Designing a Helical Minibinder Against FliN

A proline sat at the center of the binding site on FliN, a flagellar motor switch protein from Dyella, just where an aspartate-rich loop gave way to a largely nonpolar strand. A helical minibinder of 71 residues was modeled against this surface.

Target sequence: MNEDTVAAEAIATKTQAPEVHPLIKRNLSLLGHVNVALDVVVGQANVSVDRLFSLTKGDVVTLDADMDAPVAIRLDGKIVAMGYLVAVGDQFGVKISEIL

Starting binder sequence: MERVRRARERTLRLARRELPPAAFRRAERHADRLMRILEEMYRTQGIPEDEVLAIARRQFALLRRRALAAL

Helix 2 of the binder surrounded that proline, Pro70, with His30, Arg33 and Leu34. The early turns of the helix faced the target's Asp64, Asp66 and Asp68, and its later turns crossed Ala72, Arg74, Ile79 and Met82. Helix 3 lay over the target's Tyr84, Ser97 and Glu98.

Each mutant was made from, and compared with, the best design so far, called the template. All structures and binding effects here were computed, and none was tested by experiment.

The double mutant R29E+Q45E, with both replacements in helix 2, ranked lower than the starting design. Binder Arg29 had formed a salt bridge with target Asp66, whereas Glu29 put a like charge beside it. Glu45 kept the glutamine's hydrogen bond to the backbone of target Ile79 and its contact with Lys78, but no longer rested against Ile79. This mutant alone could not show which replacement was responsible, and neither was kept.

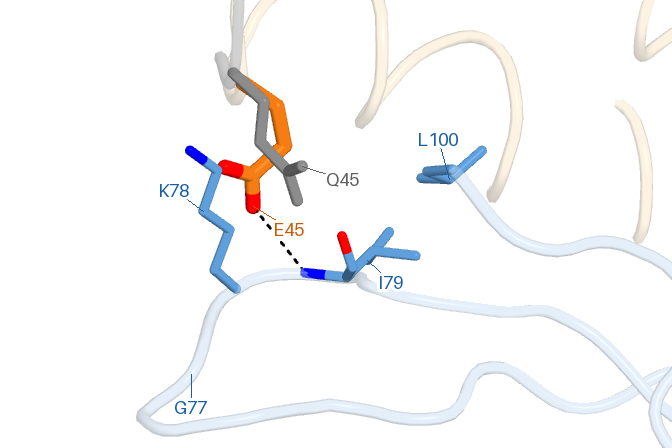
Q45E near target Gly77, Lys78, Ile79 and Leu100, with the old side chain in gray, the new one in orange and the target's residues in blue. These views use one predicted model apiece and draw its polar contacts as dashes; the discussion ignores those that don't recur across predictions.

For H30N, in helix 2, predicted binding was far weaker. The histidine had hydrogen-bonded to target Asp66 and Asp68 while lying against Ala69 and Pro70. The mutant could not be placed on the target with confidence, so its contacts were unknown. Asparagine can also form hydrogen bonds, but it probably lacked the reach and ring surface to fill this spot.

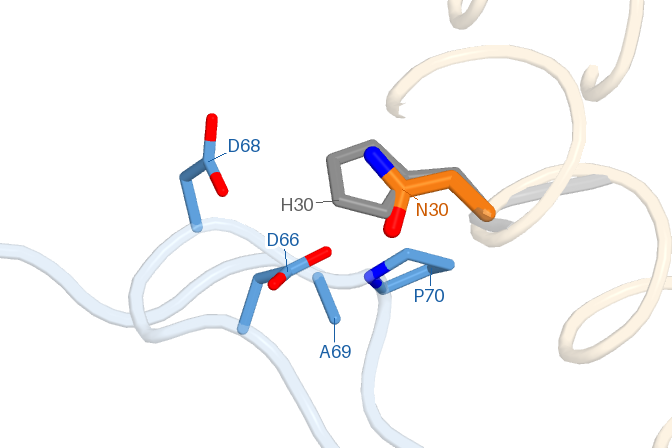
H30N, laid onto the earlier design's pose, with target Asp66, Asp68, Ala69 and Pro70.

R29K+L62A was computed to be unfavorable. Lys29 retained the positive charge, yet it lost the salt bridge to target Asp66 and only grazed Asp64. In helix 3, trimming Leu62 to alanine removed a nonpolar contact with target Tyr84, and binder Gln59 lost its hydrogen bond to the backbone of target Ser97. Either replacement could have contributed.

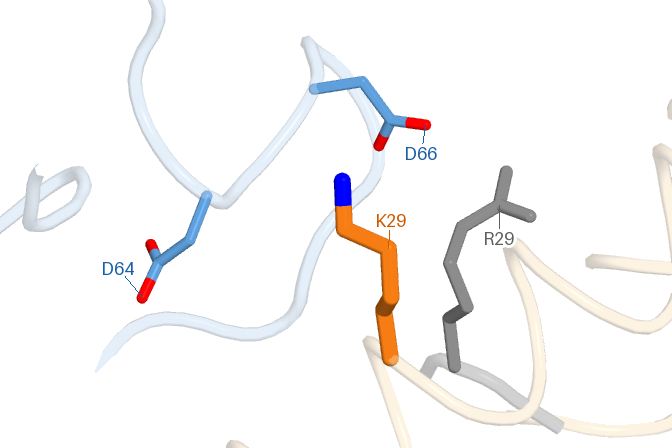
R29K beside target Asp64 and Asp66.

On its own, R29E ranked about level with the template and was not adopted. The salt bridge to target Asp66 disappeared, and Glu29 found no lasting partner, so that bridge seemed dispensable in this background. The comparison also pointed to Q45E, alone or in combination, as the likely source of the earlier loss in R29E+Q45E.

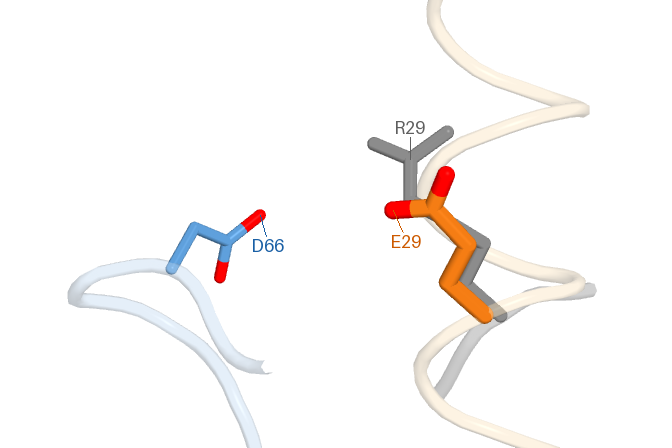
R29E beside target Asp66.

The predicted effect of R26K, in helix 2, was positive, and this mutant became the template. Like the arginine, Lys26 lay against target Asp66 and formed a salt bridge with Asp68, while binder His30 gave up its own hydrogen bond to that aspartate. A positive side chain complemented the acidic loop in both designs, but the contacts did not explain why lysine was preferred.

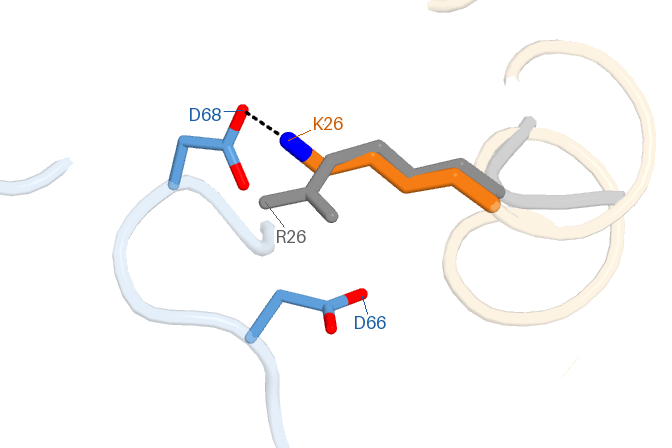
R26K with target Asp66 and Asp68.

With A15L+T44E, predicted binding was stronger, and both replacements joined Lys26 in the template. Neither position 15 in helix 1 nor position 44 in helix 2 made steady contact with the target, before or after. The contact gained lay elsewhere, between binder Ile37 and target Val71. An indirect effect on the helices was plausible, since glutamate suits a helix better than threonine and leucine offers more surface for internal packing than alanine, but neither replacement could be credited separately.

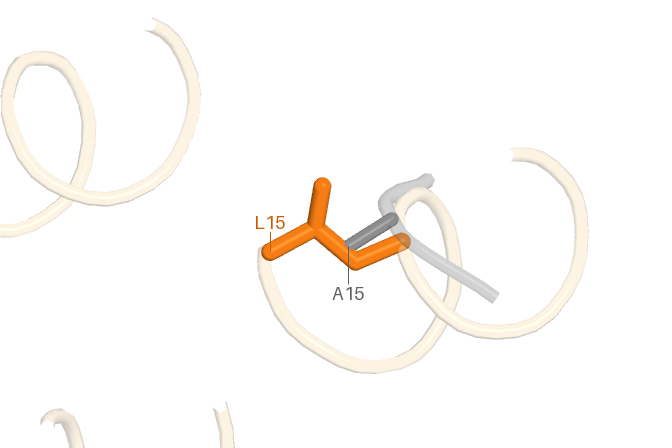
A15L, with no target residue close enough to be drawn.

Q45D ranked lower than this new template. Asp45 still touched target Lys78 and hydrogen-bonded to the backbone of Ile79, but it lost the glutamine's close fit against that isoleucine. Glutamate had done the same, which suggested that a neutral amide settled beside this nonpolar side chain more readily than a carboxylate of either length.

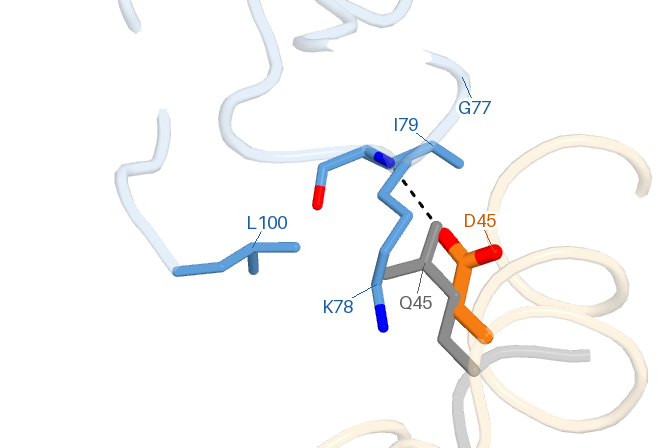
Q45D near target Gly77, Lys78, Ile79 and Leu100.

The helix 2 pair I37L+E40N was computed to be strongly unfavorable. Leu37 stayed against target Ala72 and Met82 but exchanged Val71 for Ile79, showing how a shift in branching can redirect a side chain of the same size. Asn40 still met target Ile79 but, being uncharged, could not preserve the glutamate's salt bridge to Arg74. The penalty could have come from the altered fit, the lost charge pair or both.

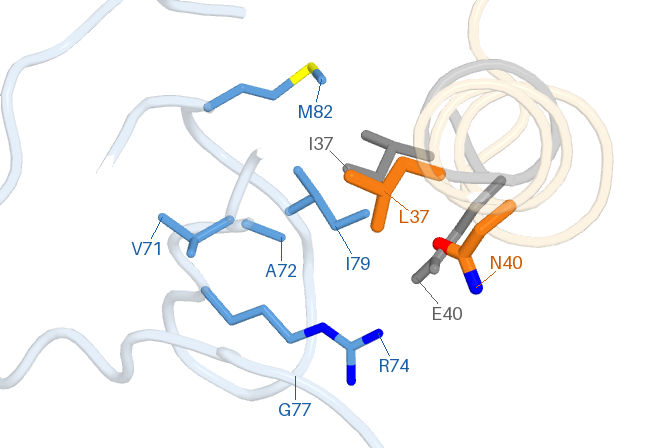
I37L+E40N with target Val71, Ala72, Arg74, Ile79 and Met82.

R8K left predicted binding essentially unchanged and was not carried forward. Neither arginine nor lysine at this helix 1 position engaged the target in any sustained way. A neutral result was consistent with a replacement that conserved charge away from the interface.

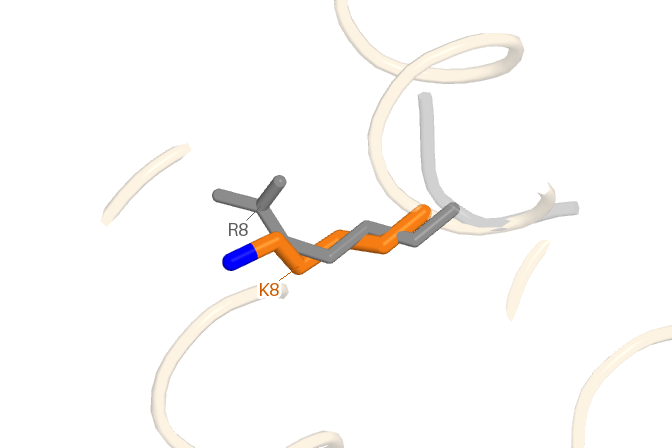
R8K, with no target residue near enough to appear.

R33T, in helix 2, had a large negative predicted effect. Arg33 had formed a salt bridge with target Asp64 and hydrogen bonds to the backbone of Val42 and Pro70, while also leaning on the proline. Threonine kept only the nonpolar contact with Pro70. Arginine's long chain ends in a charged group that can serve several acceptors at once, and a short, neutral side chain presumably could not span that network.

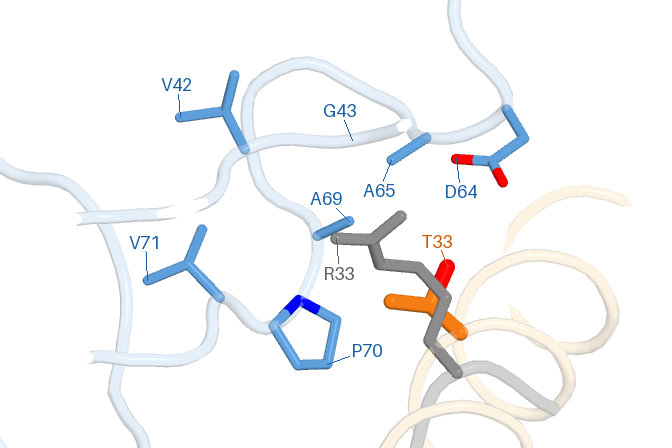
R33T among target residues including Val42, Asp64, Ala65 and Pro70.

Predicted binding was weaker for R29L. Leucine lost the salt bridge to target Asp66 and made no stable contact in its place. Its neighbors also shifted: binder Lys26 and Arg33 gained packing against target Asp68 and Ala65, respectively, while binder Leu34 came away from target Pro70. Because R29E had shed the same bridge without clear cost on an earlier template, the rearrangement or the changed background may have mattered more than the bridge itself.

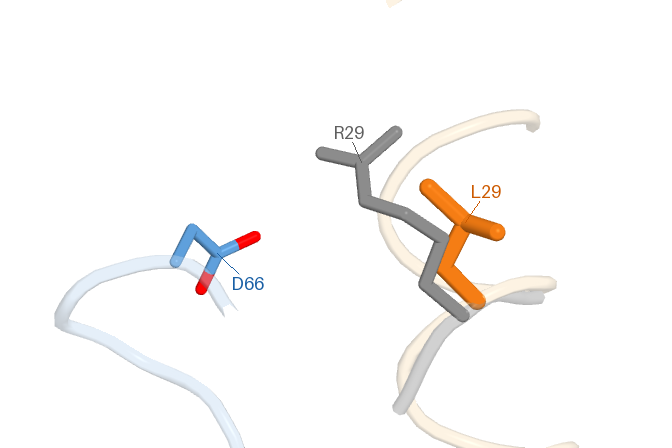
R29L beside target Asp66.

The helix 3 replacement I55R was computed to be roughly neutral, so the template kept Ile55. Where isoleucine had simply rested against target Glu98, arginine formed a salt bridge with it, hydrogen-bonded to the backbone of Ile99 and touched Leu100. Binder Arg66 also gained a salt bridge to target Asp68, although binder Gln59 lost its bond to the backbone of target Ser97. That loss, or the cost of drawing charged groups out of water, may have offset the added contacts.

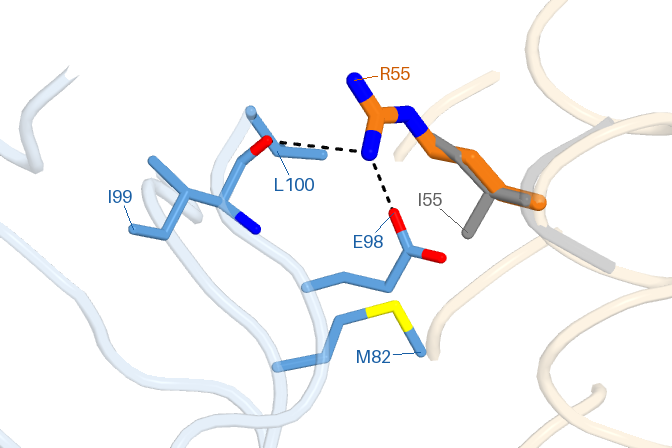
I55R with target Met82, Glu98, Ile99 and Leu100.

H30F+M41V, both in helix 2, ranked far lower. Phe30 still lay against target Ala69 and Pro70 and now reached Tyr84, but it left Asp66 and Asp68, and its ring could not supply histidine's hydrogen bond. Binder Arg33 and Gln59 lost bonds to the target backbone, and binder Leu34 lost touch with target Pro70. Binder Val41, by contrast, preserved the methionine's contacts with target Ile79 and Leu100. Together with H30N, this suggested a need for a polar ring at position 30, although a cost from M41V could not be excluded.

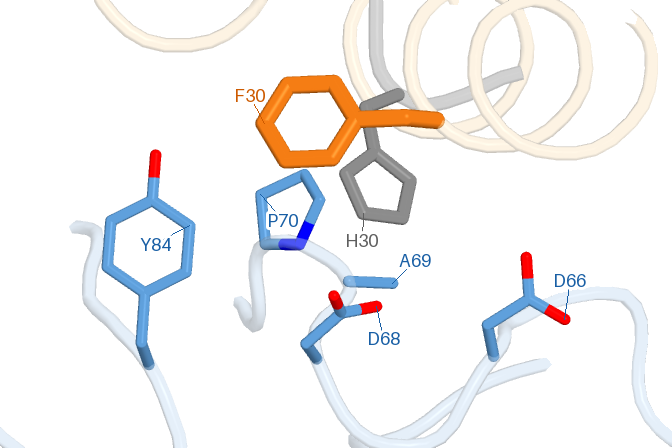
H30F with target Asp66, Asp68, Ala69, Pro70 and Tyr84.

For R29H, the predicted effect was negative. Histidine traded the salt bridge with target Asp66 for a hydrogen bond to the backbone of Asp64. Binder Lys26 moved its packing from target Asp66 to Asp68, and binder Arg33 picked up target Ala65. The resemblance to R29L hinted that position 29 influenced how its neighbors sat on the acidic loop, though the contacts did not fully explain why only glutamate had been tolerated.

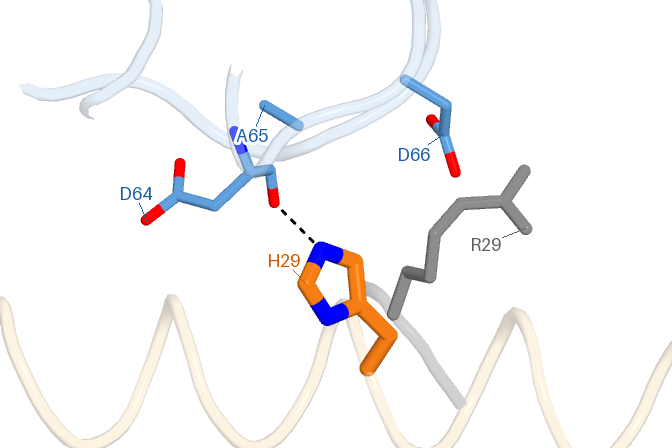
R29H near target Asp64, Ala65 and Asp66.

R58Y, in helix 3, was computed to be unfavorable. Arg58 had formed a salt bridge with target Glu98, whereas tyrosine merely brushed Ser97 and Glu98. The uncharged ring apparently found too little surface on this polar stretch of strand to make up for the lost ion pair.

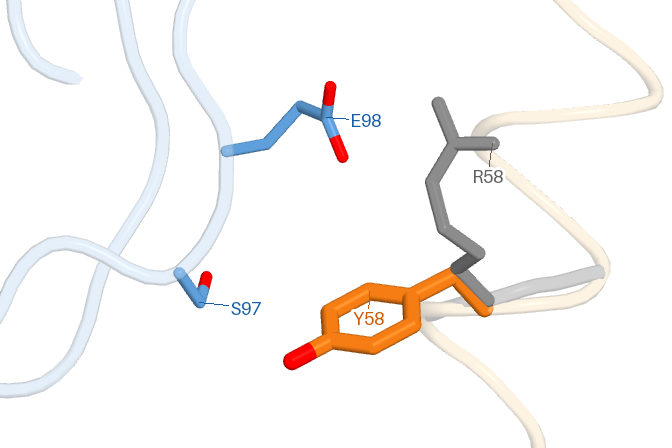
R58Y beside target Ser97 and Glu98.

E40P gave weaker predicted binding. Proline lost the salt bridge to target Arg74 and scarcely reached Ile79. Farther along helix 2, binder Arg33 let go of target Val42 and Asp64, although binder Arg36 gained a bond to the backbone of that aspartate and binder Ile37 met target Pro70. Proline lacks the backbone amide hydrogen that helps hold a helix together, so distortion may have added to the loss of charge.

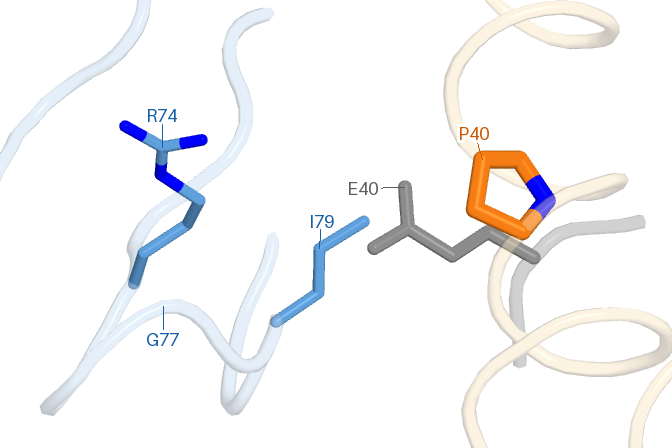
E40P with target Arg74, Gly77 and Ile79.

The best design overall was therefore A15L+R26K+T44E. It ranked far higher than the starting binder, and its interface was predicted with confidence.

Final binder sequence: MERVRRARERTLRLLRRELPPAAFRKAERHADRLMRILEEMYREQGIPEDEVLAIARRQFALLRRRALAAL

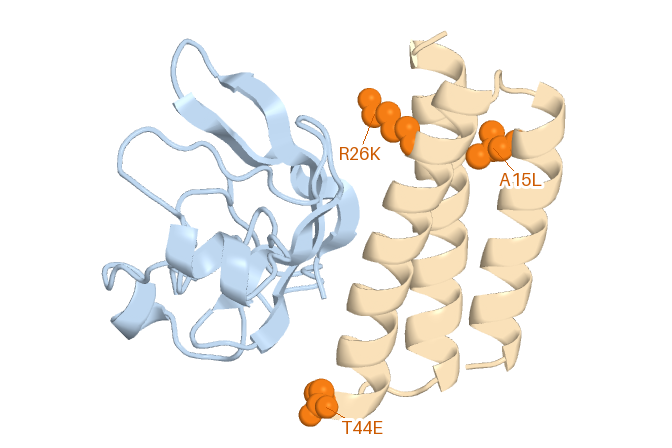
The whole final complex, with the target in pale blue, the binder in pale orange and the side chains changed by A15L+R26K+T44E as orange spheres.

Taken together, the predictions favored a binder whose helix 2 met the target's acidic loop and Pro70 with lysine at position 26, a hydrogen-bonding histidine ring at 30 and a long, charged arginine at 33. Shortening either of the last two carried a large computed penalty. Nothing tried at position 29 improved on arginine, although its salt bridge did not appear essential.

Along the target's strands, the favored binder offered nonpolar Leu34, Ile37, Met41 and Leu62, though none was tested singly. It also placed an acidic residue at 40 opposite target Arg74, a neutral glutamine at 45 against target Ile79, and a basic residue at 58 opposite target Glu98. The predictions argued against acidic side chains at 45, proline at 40, tyrosine at 58, and leucine or histidine at 29. They gave no clear reward for extra polar contacts at 55, yet favored keeping Leu15 and Glu44 together, even though neither had a steady partner on the target.